Student: The target is a PIN domain-containing protein from a Candidatus Woesearchaeota archaeon: MNYFFDTYALIELIEGNEQYKKYFSETVITLRDNLAEMYYFLLKTYGEKKALFYCEKFSRIVVDFPLSAISKAMLFRYANKKKKLSYIDSFGYTYALEHDLAFVTGDRAFKGMKNVEIVR

The starting binder is a nanobody: QVQLVESGGGLVQAGGSLRLSCAASGYSVDDLDTGWYRQAPGKERELVAGIDALVGITYYADSVKGRFTISRDNAKNTVYLQMNSLKPEDTAVYYCAAFTLGESREAYWGQGTQVTVSS

Predicted complex (target, then binder):
Amino acid sequence: MNYFFDTYALIELIEGNEQYKKYFSETVITLRDNLAEMYYFLLKTYGEKKALFYCEKFSRIVVDFPLSAISKAMLFRYANKKKKLSYIDSFGYTYALEHDLAFVTGDRAFKGMKNVEIVR
Amino acid sequence: QVQLVESGGGLVQAGGSLRLSCAASGYSVDDLDTGWYRQAPGKERELVAGIDALVGITYYADSVKGRFTISRDNAKNTVYLQMNSLKPEDTAVYYCAAFTLGESREAYWGQGTQVTVSS
Repeated sequence: MNYFFDTYALIELIEGNEQYKKYFSETVITLRDNLAEMYYFLLKTYGEKKALFYCEKFSRIVVDFPLSAISKAMLFRYANKKKKLSYIDSFGYTYALEHDLAFVTGDRAFKGMKNVEIVR
Repeated sequence: QVQLVESGGGLVQAGGSLRLSCAASGYSVDDLDTGWYRQAPGKERELVAGIDALVGITYYADSVKGRFTISRDNAKNTVYLQMNSLKPEDTAVYYCAAFTLGESREAYWGQGTQVTVSS
């Protein structure tokens, strides 16, 4: 199974959450926007040195989000407006769904959605 | 292309120790998910220990926690498995594995090294 990690999942992996052991040897990808969000969190929490280090490492698993996918992502966000989903999570989830990936997140707003794994 | 060469296997008495080495070429081990798998006769290959490329966190099978330690030496491009307090149940062929990152993920396997633990 191939997996899409949202920003929460990336941070939990960095912080050593044992629940993420099961993804060892599995294919994991994310989007550039998730990396940017991760970088900002790491910058605020741990400083620039750690943020730069992990941004460089995680750049190896970034995939391109095509312009043609914007409408589907934004329609999804609009349809789920009450869940207050971020732009970035809407990009990540719809990308994952389009590519038959499991969307890995800690956000319970995704509970019950297709192809979602909630890992806290 | 990644090439992996295991060494350090052999025959050891229960309670003893062995250190397995996996020398890698063609890729930096710092950029690979790397690990040790084992396969005993009549059983499926199982993950014993791993180090992920992204954060360097180690993972262990429950059966070896506290007894086995995985490490890597980036300067020597080598991954190690220190196996202590060995049990007959640890008898298996041990394989070094490496996985490239991202969407084009590829798996590479060594030829395996036999570990035999006598009672």

Where does it sit?

Tutor: Across target helices bearing Leu13, Ile14, Lys21, Phe24, Lys57, Phe58, Arg60 and Ile61, and loop residues including Ser25 to Ile29. Both chains are numbered sequentially, without antibody numbering. All structures and binding effects here come from computation, not measurement. The starting nanobody is our first reference.

Student: What does glutamate 103 to proline do in the binder's CDR3?

Tutor: Glu103 rests against target Val63. Predicted binding is about unchanged, so the reference stays. Proline adds target Ile29, but binder Tyr60 loses its backbone hydrogen bond to target Lys21, perhaps offsetting that.

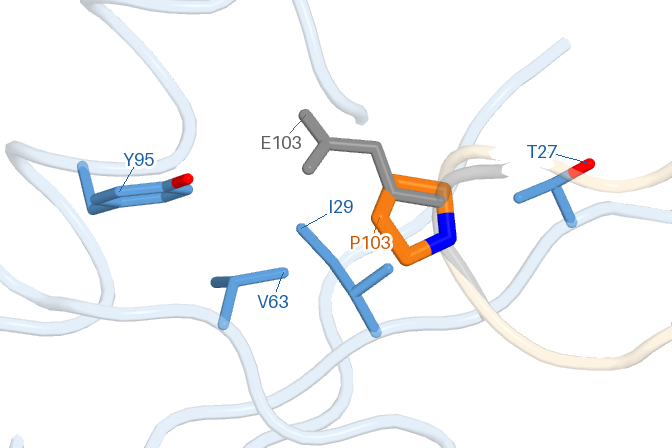
Glutamate 103 to proline near target Ile29 and Val63, with the old side chain gray, the new orange and the target blue. Only one of the repeated predictions is pictured each time, with dashes for its possible hydrogen bonds; the description keeps to bonds found in a majority of the models.

Student: And isoleucine 51 to leucine, isoleucine 57 to methionine, leucine 101 to isoleucine and arginine 105 to glycine together?

Tutor: In CDR2, Ile51 grazes target Phe24, and Ile57 grazes Leu13, Ile14 and Gly16. In CDR3, Leu101 meets target Arg60, and Arg105 meets Glu26 and Thr27. This is a much poorer predicted binder, with no reliable placement. Removing arginine's packing may matter, but no mutation is isolated.

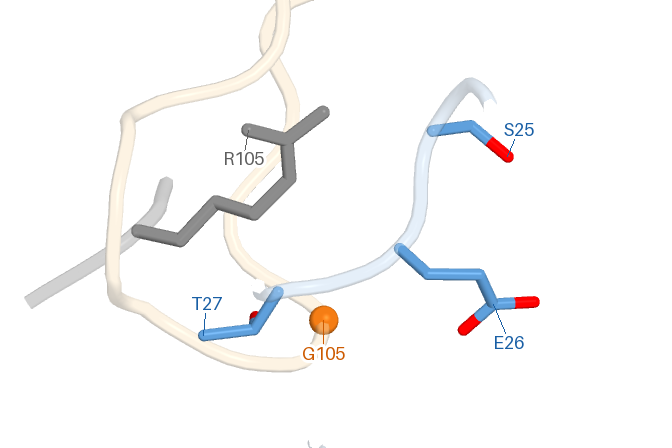
Arginine 105 to glycine, overlaid on the reference pose near target Glu26 and Thr27.

Student: What about valine 55 to threonine?

Tutor: This CDR2 valine nestles among target Leu13, Ile14, Tyr54 and Phe58. The mutation is predicted to boost binding and becomes the reference. Threonine, similar in shape but more polar, keeps all those contacts except Tyr54; they don't explain the gain.

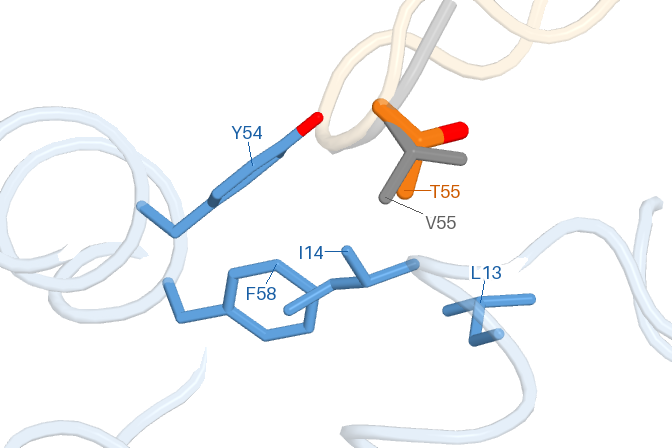
Valine 55 to threonine among target Leu13, Ile14, Tyr54 and Phe58.

Student: Tyrosine 59 to aspartate?

Tutor: Tyr59, in CDR2, lies against target Lys21 and Phe24. The variant is far less likely to bind, by the model, and finds no dependable pose. A short carboxylate probably cannot replace the ring's broad packing.

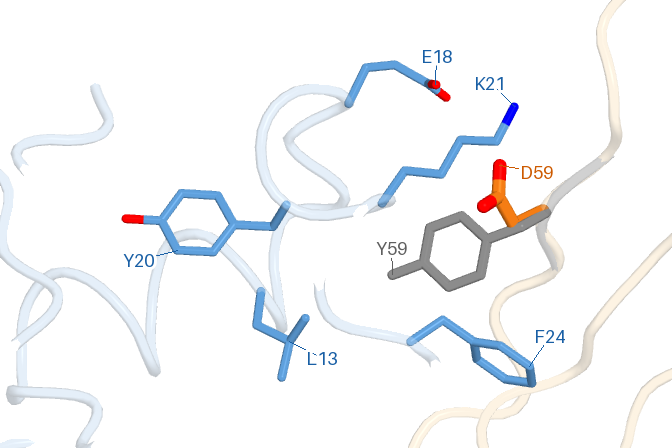
Tyrosine 59 to aspartate, overlaid on the reference pose near target Lys21 and Phe24.

Student: Suppose we combine aspartate 52 to asparagine, isoleucine 57 to valine, phenylalanine 99 to tyrosine and glutamate 103 to proline.

Tutor: Binder Asp52 brushes target Leu13 and Phe24, Ile57 skims the patch around Gly16, Phe99 has no steady partner, and Glu103 meets Val63. The combination is computed to be favorable and becomes the reference. Asn52 still only brushes, but Val57 settles against target Gly16, Tyr99 reaches Phe24 and Ser25, and Pro103 adds Ile29. Broader packing may explain it, though proline alone made little difference.

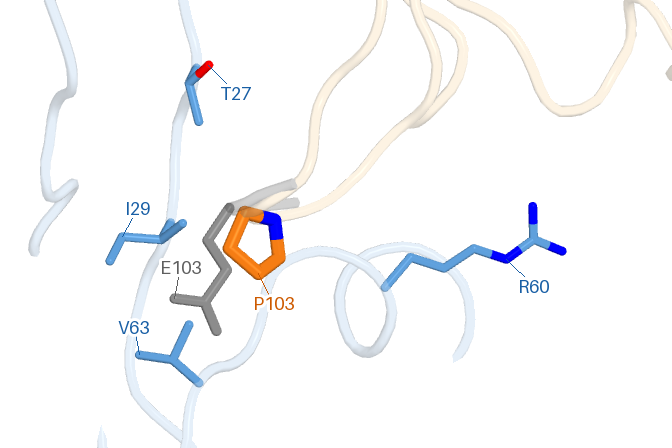
Glutamate 103 to proline near target Thr27, Ile29, Arg60 and Val63.

Student: How does leucine 54 to phenylalanine fare?

Tutor: Leu54, in CDR2, fits against target Lys57, Phe58 and Ile61. The change is predicted to diminish binding sharply, leaving no credible pose. The rigid ring may be too bulky there.

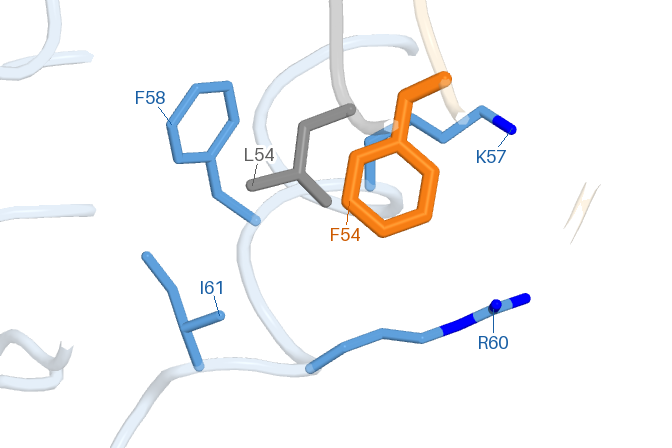
Leucine 54 to phenylalanine, overlaid on the reference pose near target Lys57, Phe58 and Ile61.

Student: Aspartate 33 to asparagine?

Tutor: Asp33, in CDR1, leans on target Phe24. Asparagine gives a better predicted binder, our new reference. It keeps that contact and hydrogen-bonds to Phe24's backbone, plausibly because an amide can donate a bond where a carboxylate cannot. Binder Arg105 also trades bonds to the Phe24 and Glu26 backbones for one to Ser25.

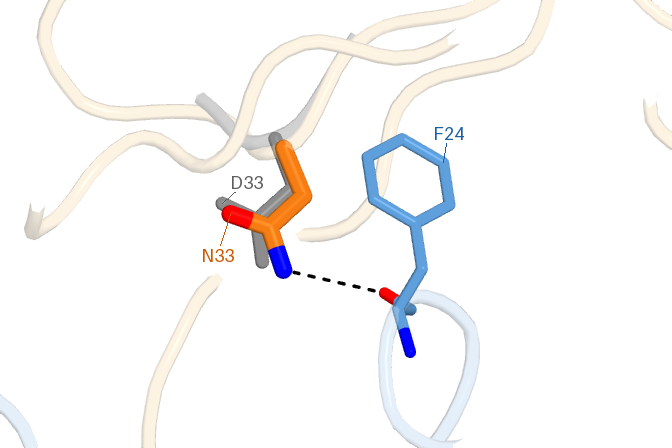
Aspartate 33 to asparagine beside target Phe24.

Student: What of aspartate 30 to serine, asparagine 33 to aspartate, arginine 105 to glutamine and glutamate 106 to lysine?

Tutor: Binder Asp30 forms a salt bridge with target Lys57, Asn33 bonds to Phe24, Arg105 engages Ser25 through Thr27, and Glu106 has no steady contact. The set is computed to be strongly unfavorable. The pose shifts: Ser30 makes a backbone bond to target Lys50, Gln105 grazes Phe24, and Asp33 and Lys106 hold nothing steadily. Losing several polar anchors together is a likely cause.

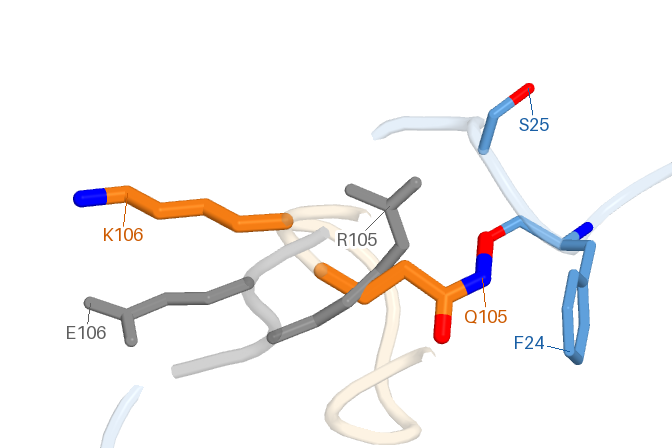
Arginine 105 to glutamine and glutamate 106 to lysine near target Phe24 and Ser25, with the old binder overlaid on the new pose.

Student: And asparagine 33 to aspartate, alanine 53 to glycine, proline 103 to glutamate and arginine 105 to glutamine?

Tutor: Asn33 and Arg105 hold the target backbone, Ala53 brushes target Lys57, and Pro103 covers Ile29 and Val63. By the model, this variant is much less likely to bind, and its placement is unresolved. Undoing the favorable Asn33 probably contributes.

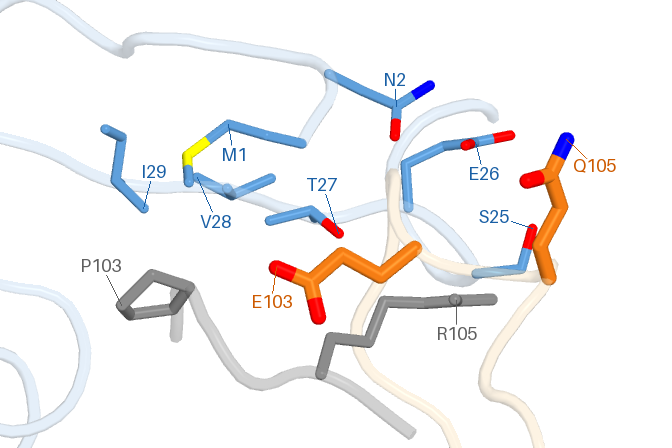
Proline 103 to glutamate and arginine 105 to glutamine, overlaid on the reference pose near target Ser25 to Ile29.

Student: Threonine 34 to valine with arginine 105 to histidine?

Tutor: Thr34, in CDR1, skims target Phe24; Arg105 bonds to Ser25's backbone and lies along Glu26 and Thr27. The pair is predicted to boost binding and is carried forward as the reference. Val34 still only skims, while His105 keeps arginine's contacts and adds a hydrogen bond to Thr27. That bond may help, though neither mutation appears alone.

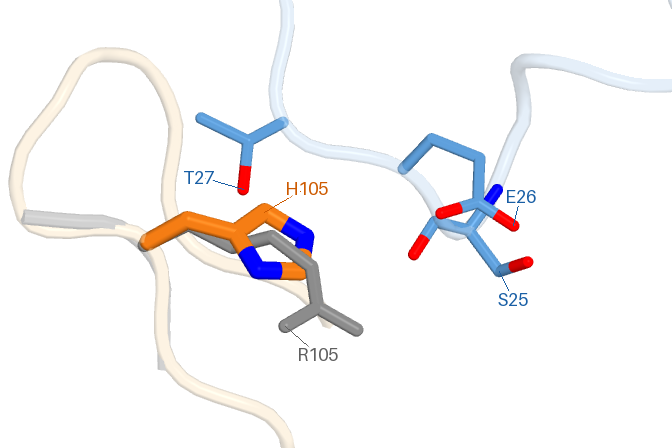
Arginine 105 to histidine beside target Ser25, Glu26 and Thr27.

Student: Asparagine 33 to isoleucine?

Tutor: Asn33 both touches target Phe24 and bonds to its backbone. Isoleucine makes a far poorer predicted binder, without a trustworthy pose. Its side chain cannot hydrogen-bond, and its branching may crowd the site.

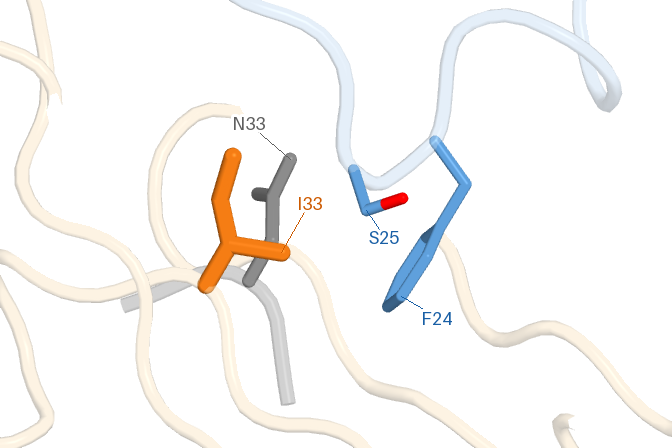
Asparagine 33 to isoleucine, overlaid on the reference pose near target Phe24 and Ser25.

Student: How about glycine 35 to aspartate plus isoleucine 51 to threonine?

Tutor: Both binder residues lie at the edge of target Phe24. The pair is computed to be highly unfavorable, and no convincing pose emerges. Charge beside that ring, or disturbed packing within the nanobody, could be responsible.

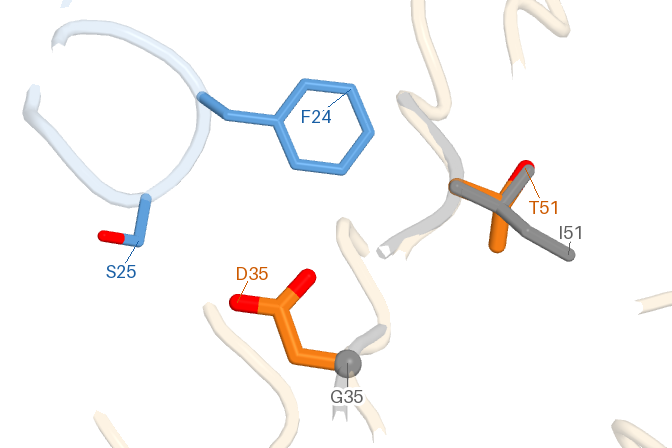
Glycine 35 to aspartate and isoleucine 51 to threonine, overlaid on the reference pose near target Phe24.

Student: Leucine 101 to aspartate?

Tutor: Leu101 rests on target Arg60. The variant is less likely to bind, by the model, although Asp101 forms a salt bridge with Arg60 and touches Ile61. Perhaps stripping water from the carboxylate costs more than the bridge repays.

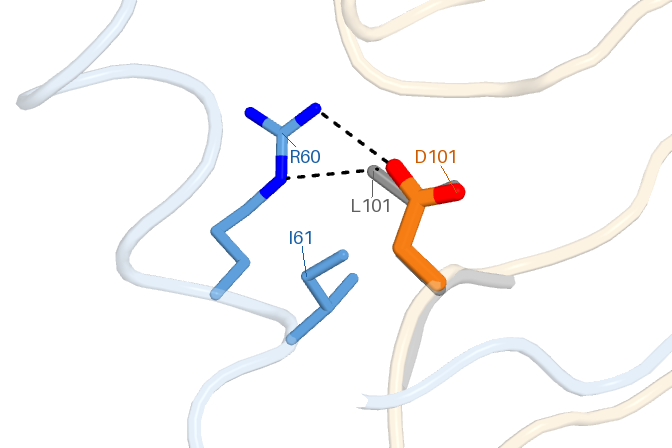
Leucine 101 to aspartate near target Arg60 and Ile61.

Student: Threonine 55 to proline?

Tutor: Thr55 contacts target Leu13, Ile14 and Phe58. Proline is predicted to diminish binding. It keeps only Leu13 and Ile14, and its constrained backbone may suit CDR2 badly.

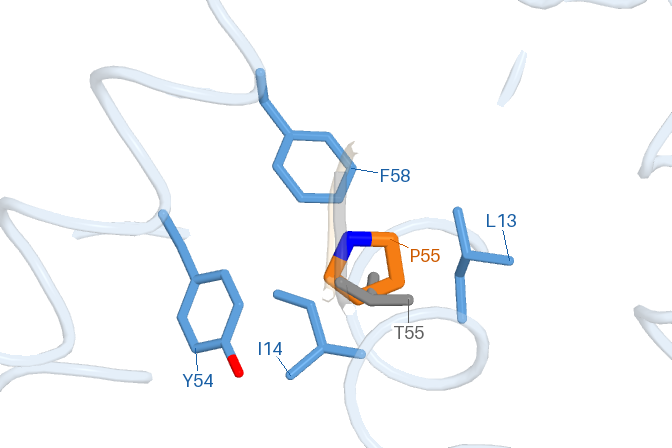
Threonine 55 to proline near target Leu13, Ile14 and Phe58.

Student: What happens with glycine 50 to tyrosine?

Tutor: Gly50, in CDR2, just reaches target Phe24. The result is a much poorer predicted binder. Tyr50 contacts target Lys21 and Phe24 and bonds to Lys21's backbone, but binder Tyr59 loses Phe24 and Tyr60 loses its Lys21 bond. The new ring seems to displace its neighbors.

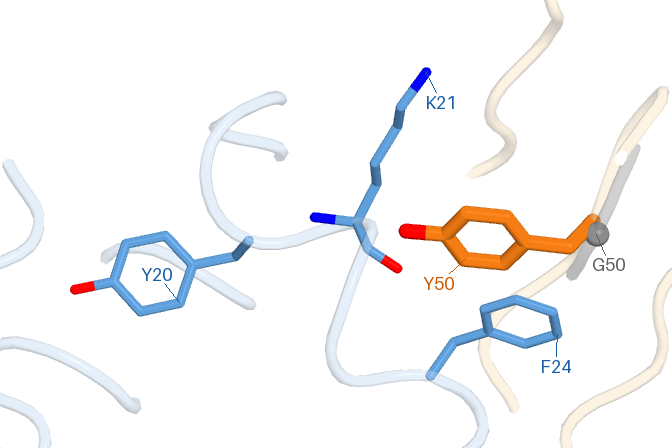
Glycine 50 to tyrosine near target Tyr20, Lys21 and Phe24.

Student: Tyrosine 59 to proline together with leucine 101 to tyrosine?

Tutor: Tyr59 covers target Lys21 and Phe24, and Leu101 meets Arg60. These mutations are predicted to diminish binding greatly. Yet Pro59 keeps both partners and Tyr101 adds target Ile61, so the contacts offer little explanation. Proline may distort the binder's strand.

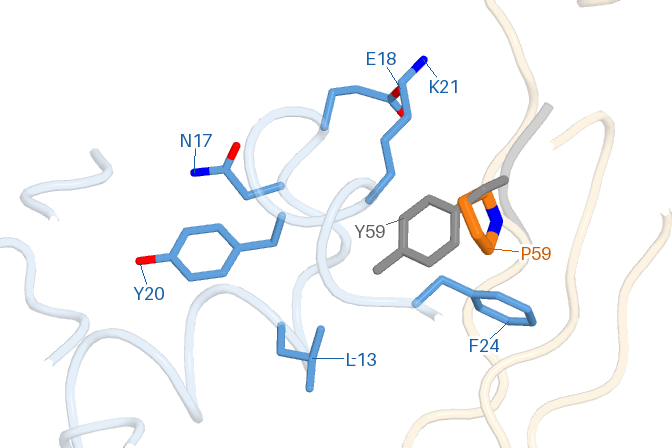
Tyrosine 59 to proline near target Lys21 and Phe24.

Student: Threonine 55 to alanine?

Tutor: Again, Thr55 touches target Leu13, Ile14 and Phe58. Computed binding is about level, and the reference keeps threonine. Alanine loses Phe58 just as proline does, suggesting that proline's penalty lies elsewhere.

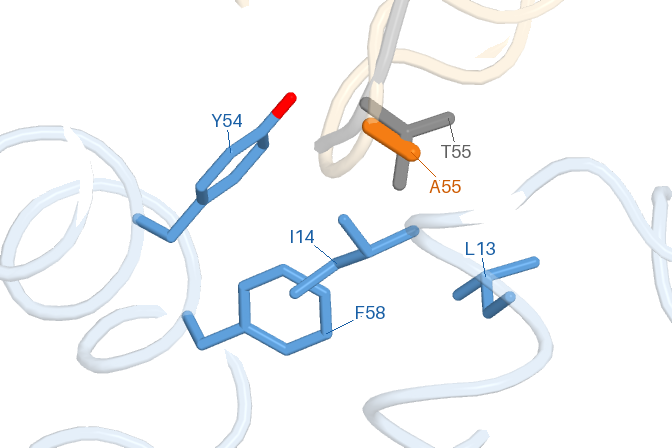
Threonine 55 to alanine near target Leu13, Ile14 and Phe58.

Student: And aspartate 30 to asparagine, valine 34 to glycine, tyrosine 59 to histidine and histidine 105 to asparagine?

Tutor: Asp30 pairs with target Lys57, Val34 skims Phe24, Tyr59 covers Lys21 and Phe24, and His105 holds Ser25 through Thr27. The model finds this variant far less likely to bind. In a different pose, Asn30 makes a backbone bond to target Lys50, Asn105 bonds to Phe24's backbone, and Gly34 and His59 lack steady contacts. Several supports probably fail together.

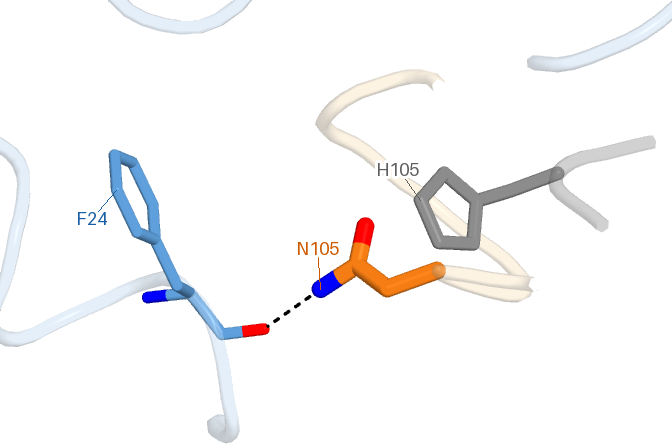
Histidine 105 to asparagine near target Phe24, with the old binder overlaid on the new pose.

Student: Which design comes out best?

Tutor: The reference carrying Asn33, Val34, Asn52, Thr55, Val57, Tyr99, Pro103 and His105. It is a far better predicted binder than the start, with a confidently modelled interface: QVQLVESGGGLVQAGGSLRLSCAASGYSVDDLNVGWYRQAPGKERELVAGINALTGVTYYADSVKGRFTISRDNAKNTVYLQMNSLKPEDTAVYYCAAYTLGPSHEAYWGQGTQVTVSS

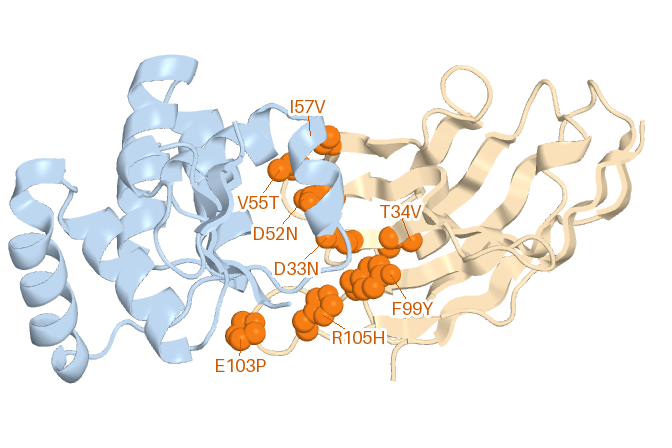
The final complex, target pale blue and binder pale orange, with side chains differing from the start as orange spheres.

Student: So what does this target want?

Tutor: The predictions favor surrounding target Phe24 with binder Leu47, Tyr59 and Tyr99, plus an amide at 33 to bond with its backbone. They favor leucine at 54 against target Phe58 and Ile61, and a small residue, threonine or alanine, at 55 against Leu13 and Ile14. Binder Leu101 meets target Arg60, while Asp30 and Asp31 pair with Lys57 and Arg60. His105 bonds to target Ser25 and Thr27, though its benefit, like Tyr99's, appears only in combination.

By the model, avoid large rings at binder positions 50 and 54, isoleucine at 33, proline at 55, and aspartate at 59 or 101. A new bond does not guarantee stronger predicted binding, especially when it displaces existing contacts.